Mutating a minibinder against a Marinomonas communis MmcQ/YjbR protein

The starting design was an 86-residue helical minibinder set against a putative DNA-binding protein of the MmcQ/YjbR family from Marinomonas communis. All structures and binding outcomes here were computed, and none was measured experimentally.

Target sequence: MSCYEALIQYVESKPEAVSEYPFGPEALVYKVCGKMFALFTEVEGCVRVNLKCEPDHAIELRSIFDAVKPGYHMNKKHWNSVYLDGSLPLGEVCRMVDHSYELVFSKLPKQQRDWLMLRYSNASLLGGVKDIT

Starting design: PSPEEYAEERANRARFLARLQAILDKAENGEGSAEELARQLAAIMFDSDDEDDWYDPEQDAEETGMTPREALIDVLKSIRDYFKPQ

This is the structural model for those sequences.
């Protein structure tokens, strides 16, 4: 199983994650309750995933990992582009997915958040930002 | 993907590109502010009123010395070129 395939399985495991191609087949979008938390594109044969991130944490990740750049075609303060070039451990990218998912979940309307919290554990919904204090 | 899924994906691309081109035409014609047009771009990309998601042309303008309108035009063209058939 490739790193990309493993990452896709991980993204699909997020509570109520739904894949779509709202812009066409060239961009695979994952949403929760209609809100994007991951966007997969390809540049010169390299898969790129755009993920939401707290601004200070985004700056930190970009300083640590060369494969993490400001969000491509998105808000550069709140989104990162993560290039799946083999330099990042899968676990690091999975944590970035968790972080993006929780940020998007946290801004959903209360009714949708309550519905998810009745059905899924806090660890599944909120684990991505648990260490941000 | 099924033939129906392929047809839907291609229809999505055509619809997205048409909406994107309408925004680009306005930007090149001097219609609306860069901020207004970036909001329109965000509406077709995110279906979200969360400003944290929206492309902000001021961020690119600060980095490059472009005007926000020039930065927005460049981004719109870049997105269009990504989705154009090979």
């Amino acid at each position: 199983m490739s790193c990309y395939e493993a990452l896709i399985q991980y993204v699909e495991s997020k509570p109520e994650a739904v894949s779509e191609y709202p812009f066409g087949p060239e961009a695979l979008v994952y949403k929760v309750c209609g809100k994007m938390f991951a966007l997969f594109t390809e540049v010169e044969g390299c898969v790129r995933v755009n993920l939401k991130c707290e601004p200070d944490h985004a700056i930190e990740l970009r300083s640590i990992f060369d494969a993490v750049k400001p969000g491509y075609h998105m808000n550069k303060k709140h989104w990162n582009s993560v290039y799946l070039d083999g330099s990042l451990p899968l676990g690091e990218v999975c944590r970035m997915v968790d972080h993006s998912y929780e940020l998007v979940f946290s801004k959903l309307p209360k009714q949708q958040r309550d519905w998810l919290m009745l059905r899924y554990s806090n660890a599944s919904l909120l684990g991505g930002v648990k260490d941000i204090t | 993907p099924s033939p129906e899924e392929y047809a839907e994906e291609r229809a999505n691309r055509a619809r997205f590109l048409a909406r994107l081109q309408a925004i680009l035409d306005k930007a090149e014609n001097g219609e609306g502010s860069a901020e207004e047009l970036a909001r329109q771009l965000a509406a077709i990309m995110f279906d979200s009123d969360d400003e944290d998601d929206w492309y902000d042309p001021e961020q690119d303008a600060e980095e490059t010395g472009m005007t926000p309108r020039e930065a927005l035009i460049d981004v719109l063209k870049s997105i269009r070129d990504y989705f154009k058939p090979q």

The binder's first helix lay along the target loop from Y21 to A27, and binder F16, M45 and F83 gathered around target F23. Binder F46 rested on target M36, M74 and W79. An acidic binder loop faced target K52 and K107, while the fourth helix covered target H73. Each round mutated the reference, meaning the best design so far.

Round 1 made Y82→K in the fourth helix, where tyrosine lay against target E26 and T41 and hydrogen-bonded to the backbones of E26 and E42. The variant was predicted to bind worse. Lysine kept only the E42 bond, suggesting that a flexible chain could not replace the ring's packing.

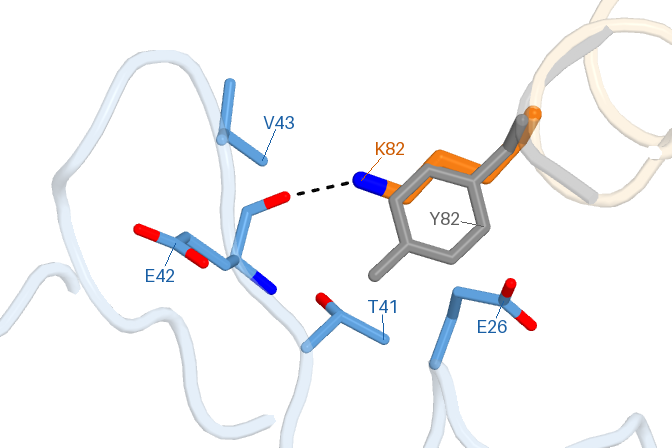
Y82→K near target E26, T41, E42 and V43, with the old side chain gray, the new one orange and target residues blue. Dashes in these pictures mark polar contacts in a single prediction; a bond that most other predictions lack is treated as absent in the text.

Round 2 combined D52→E, Y55→F and Y82→D. In the binder loop, D52 had engaged target H78 and K107, and Y55 had rested on target H73 and M74. The set was predicted to be damaging. E52 added a salt bridge to target K52, but F55 made little contact and D82 shifted to target Y72 and H73. Lost aromatic packing may have outweighed the new bridge.

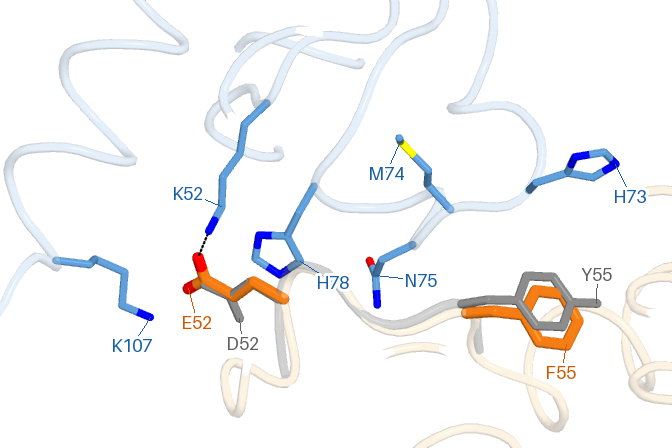
D52→E and Y55→F with target K52, H73, M74, N75, H78 and K107.

Round 3 paired I44→V, at a second-helix position grazing target F23, with D50→A, at a loop aspartate salt-bridged to target K52 and K107. Predicted binding was far worse. V44 remained peripheral, while A50 had no lasting contact, making the lost bridges the likelier cause.

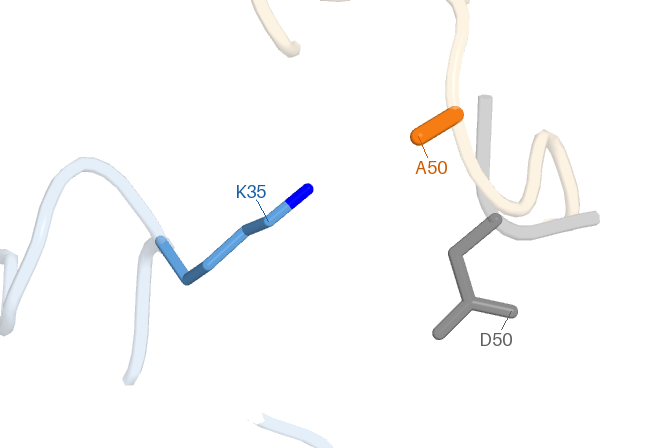
D50→A near target K35, with the old binder overlaid on the new pose.

Round 4 tried F83→W in the fourth helix, where phenylalanine touched target F23, E26 and A27. It was predicted to destabilize the complex. Tryptophan kept those partners, but binder N12 lost target Y21 and P22, so the larger ring may have disturbed the first helix's fit.

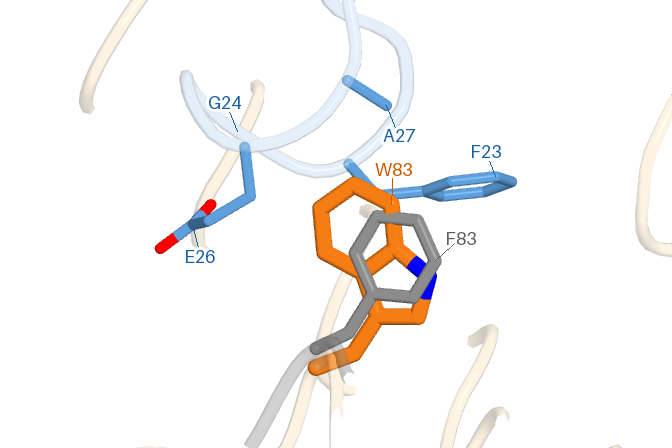
F83→W with target F23, G24, E26 and A27.

Round 5 introduced D52→P, replacing the aspartate that hydrogen-bonded to target H78 and paired with K107. The mutation was predicted to be severely damaging. Proline found no steady partner, and binder D50 stopped packing against target K107. Proline's constrained backbone probably suited this loop poorly.

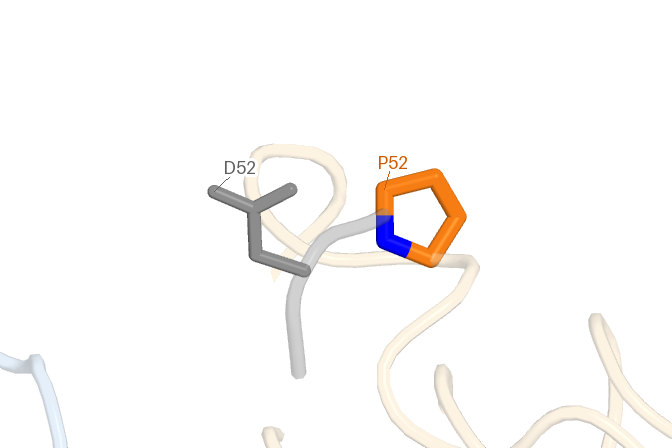
D52→P, with the old binder overlaid on the new pose.

Round 6 brought together I44→T, D60→K and Y82→H. Binder I44 had skimmed target F23, third-helix D60 had paired with target K76, and Y82 had reached target E26, T41 and E42. The result was predicted to bind far worse. T44 stayed marginal, K60 lost the bridge, and H82 touched only target H73. Charge reversal beside a lysine and loss of the tyrosine could both have contributed.

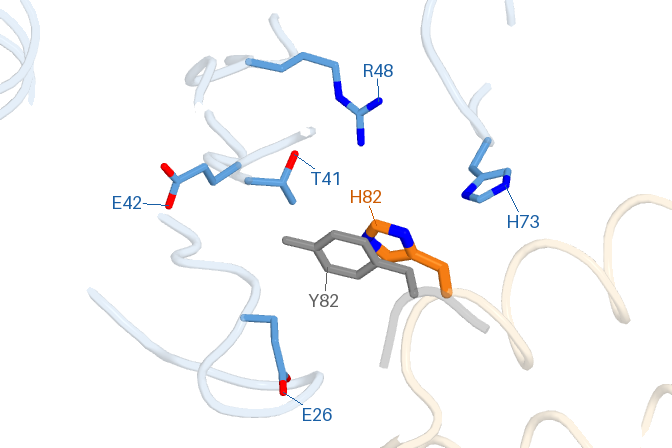
Y82→H with target E26, T41, E42, R48 and H73.

Round 7 made D53→I in the loop, where aspartate bridged to target K52 and hydrogen-bonded to W79. Predicted binding worsened. Isoleucine settled against target M36, M74 and W79 and made a backbone bond with N75, but this apparently did not repay the lost polar interactions.

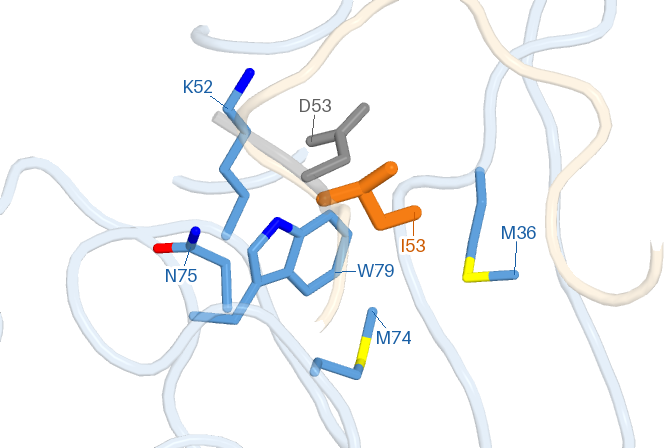
D53→I with target M36, K52, M74, N75 and W79.

Round 8 combined M45→V, D52→H and Q59→H. Methionine had touched target F23, aspartate target H78 and K107, and the third-helix glutamine target N75 and K76. The trio was predicted to destabilize the complex greatly. The new residues still touched target F23, H78 and K76, respectively, but the salt bridge and hydrogen bonds disappeared, a plausible shared cause.

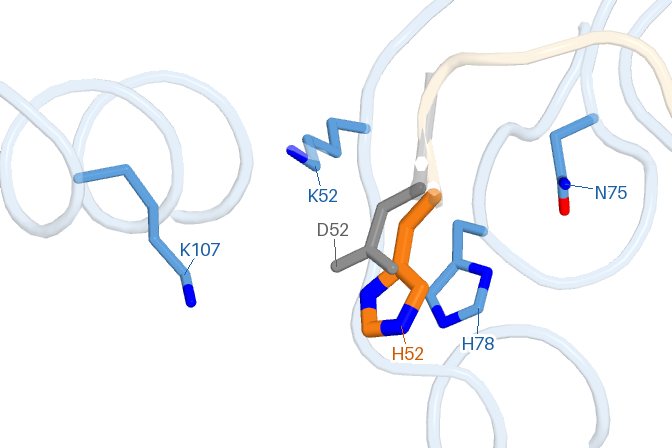
D52→H with target K52, N75, H78 and K107.

Round 9 made Y55→S and F83→Y, changing one ring on target H73 and M74 and another on target F23, E26 and A27. The pair was predicted to bind much worse. S55 lost contact, Y83 retained target F23 and A27, and binder Q59 lost its hydrogen bonds. Either a loosened loop or a poorly accommodated hydroxyl might have been responsible.

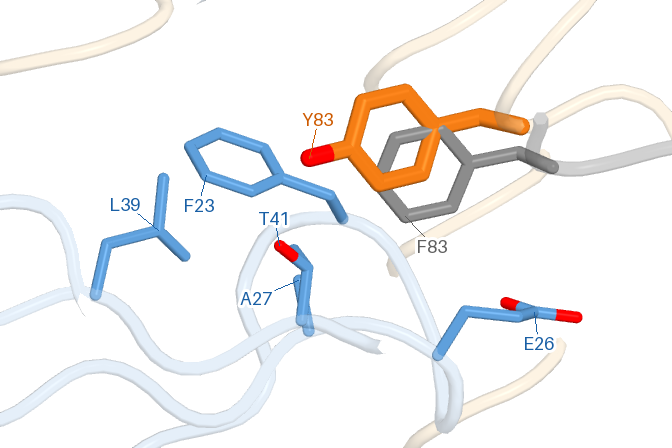
F83→Y with target F23, E26, A27, L39 and T41.

Round 10 tried E9→R in the first helix, where glutamate lay against target Y21 and P25. This was predicted to be advantageous, and the variant became the reference. Arginine touched the same residues, so the contacts did not explain the gain, although positive charge may suit a target loop containing E26.

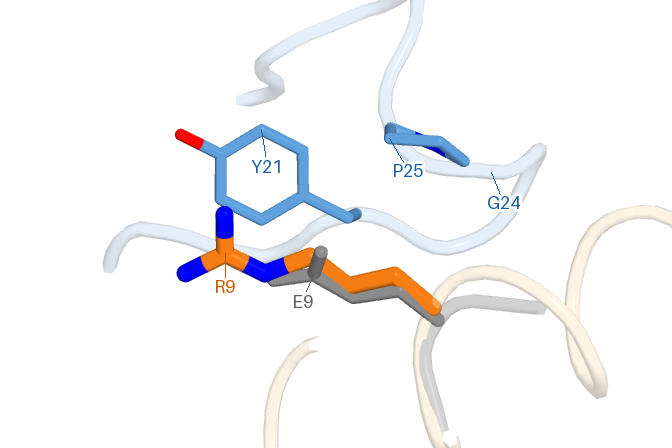
E9→R with target Y21, G24 and P25.

Round 11 paired R10→H, at a first-helix residue brushing target P25, with F83→L, at the ring on target F23, E26 and A27. The mutations were predicted to be tolerated, with binding about unchanged, and the reference stayed. H10 remained peripheral and L83 kept only target F23, hinting that this was the position's most useful contact.

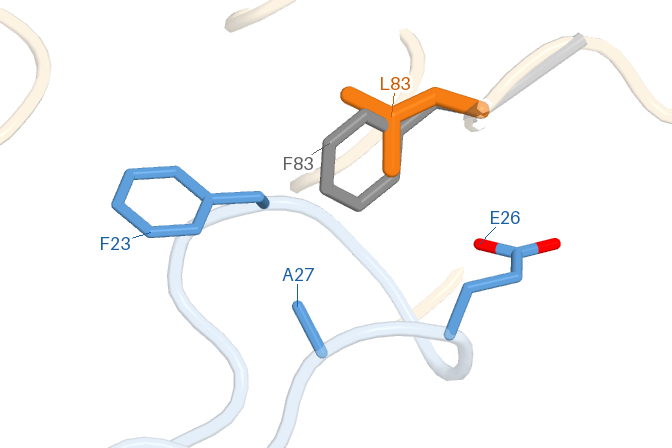
F83→L with target F23, E26 and A27.

Round 12 made D52→S and W54→I in the loop. Aspartate had engaged target H78 and K107, while tryptophan had bonded through its backbone to target N75. Predicted to stabilize the complex, both were carried forward. I54 kept the backbone bond. S52 stayed against target H78, hydrogen-bonded to target K52 and used its backbone to bond to target W79. The loop may have seated better, though neither mutation was tested alone.

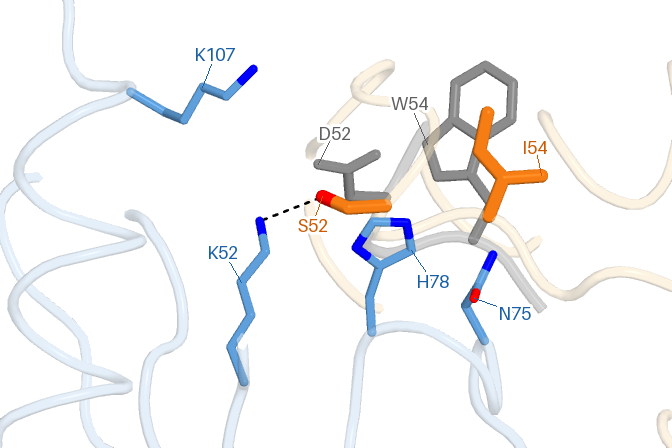
D52→S and W54→I with target K52, N75, H78 and K107.

Round 13 tested Y55→N and I79→A. The tyrosine now only grazed target M74 and N75, and the fourth-helix isoleucine rested on target H73. Predicted binding was about the same, so neither was kept. N55 touched target M74 and bonded to its backbone, and A79 still reached H73, suggesting that bulk was dispensable at these positions in this reference.

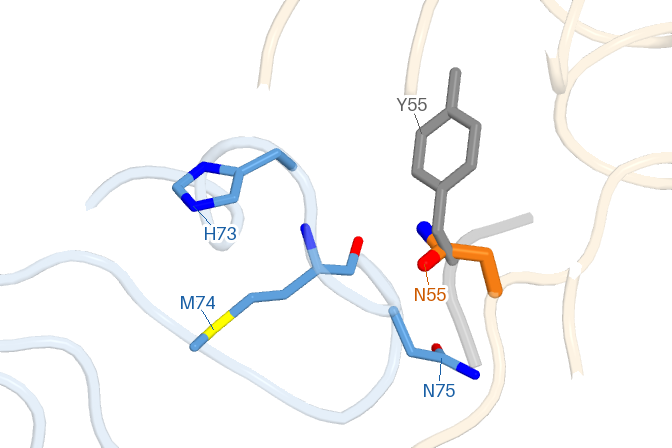
Y55→N with target H73, M74 and N75.

Round 14 combined R13→Q, M45→Y and I79→M. The first-helix arginine had touched target P25 and paired with E26, methionine had met target F23, and isoleucine target H73. This design was predicted to bind better and became the reference. Q13 lay against target F23 and G24, Y45 spanned target F23, H73 and M74, and M79 kept target H73. The tyrosine's reach across two target loops may have helped, but the credit belonged to the set.

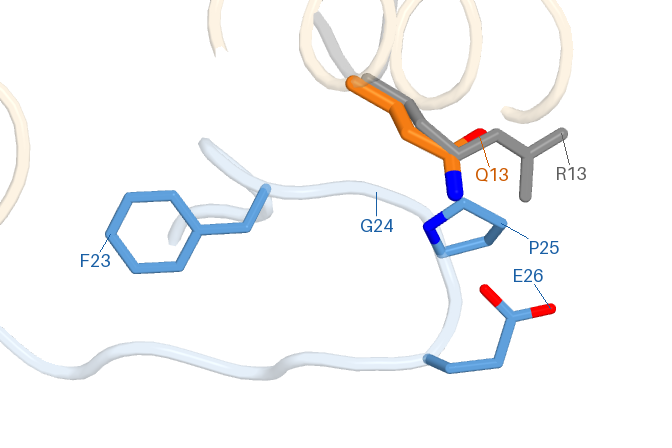
R13→Q with target F23, G24, P25 and E26.

Round 15 made F46→R, E51→Q and F83→A. Binder F46 had covered target M36, M74 and W79, loop residue E51 had brushed target N75, and F83 had met target F23 and A27. The combination was predicted to be highly damaging. R46 kept the same neighbors, Q51 made a backbone bond to target N75, and A83 lost contact. Placing charge on a hydrophobic patch and removing packing from target F23 were both likely costs.

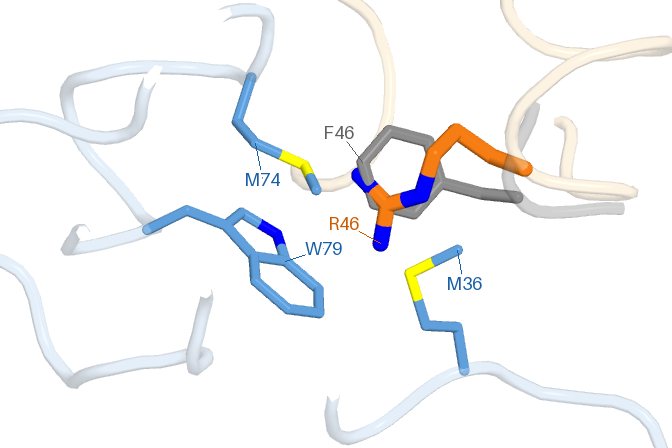
F46→R with target M36, M74 and W79.

Round 16 tried Q13→K, Y45→R and S52→E. Glutamine had touched target F23 and G24, tyrosine target F23, H73 and M74, and serine target K52, H78 and W79. The variant was predicted to bind worse. K13 formed a salt bridge with target E26, as did E52 with target K52 and K107. R45 kept target F23 and bonded to the H73 backbone but lost M74. The added ion pairs apparently could not make up for the altered packing.

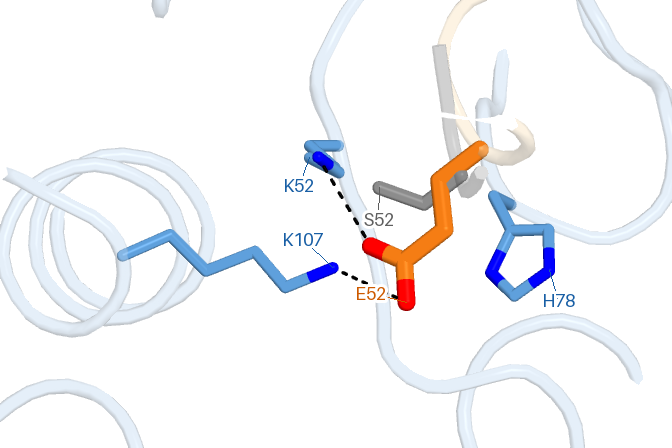
S52→E with target K52, H78 and K107.

Round 17 combined N12→V, F16→L and I44→L. In the first helix, asparagine had bonded to the target Y21 backbone and touched P22, and phenylalanine had rested on target F23, which binder I44 only skimmed. Predicted binding fell sharply. Both leucines reached target F23, but V12 lost the hydrogen bond and binder Y45 left target H73 and M74, suggesting an unfavorable rearrangement around F23.

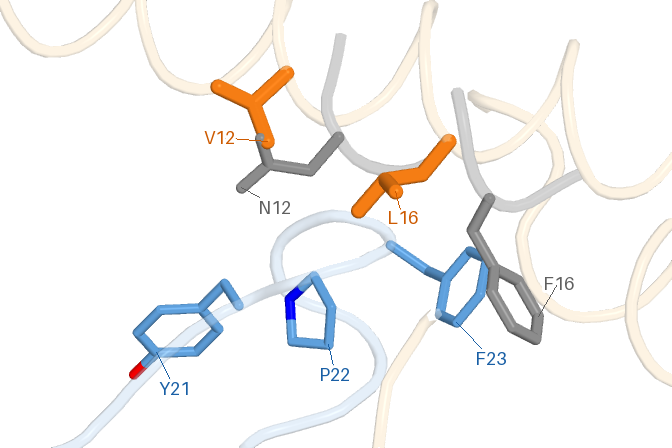
F16→L and N12→V with target Y21, P22 and F23.

The best design was the reference from round 14, carrying E9→R, R13→Q, M45→Y, D52→S, W54→I and I79→M. It was predicted to bind far better than the start, and its interface was modelled with confidence.

Final design: PSPEEYAERRANQARFLARLQAILDKAENGEGSAEELARQLAAIYFDSDDESDIYDPEQDAEETGMTPREALIDVLKSMRDYFKPQ

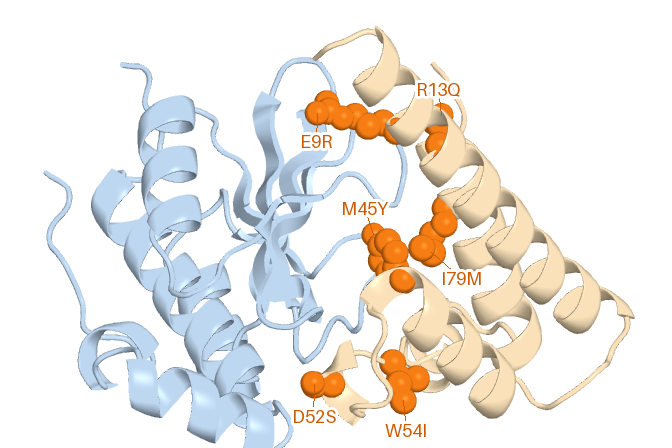
The final complex, with the target pale blue, the binder pale orange and side chains that differ from the start as orange spheres.

Overall, the predictions favored hydrophobic side chains around target F23, supplied by binder F16, Y45 and F83, and phenylalanine at binder position 46 against target M36, M74 and W79. At binder position 83, leucine appeared tolerable, whereas tryptophan did not. Along the target's Y21 to A27 loop, the favored design used binder R9, N12 and Q13, and tyrosine at binder position 82 supplied both packing and hydrogen bonds near target T41.

Facing the target's lysines, the predictions favored aspartates at binder positions 50, 53 and 60, with a small, hydrogen-bonding serine at 52. Single mutations argued against proline at 52, isoleucine at 53 and lysine at 82. Combined mutations argued, less directly, against removing binder D50 or N12, placing positive charge at 45, 46 or 60, and trading aromatic packing for extra salt bridges.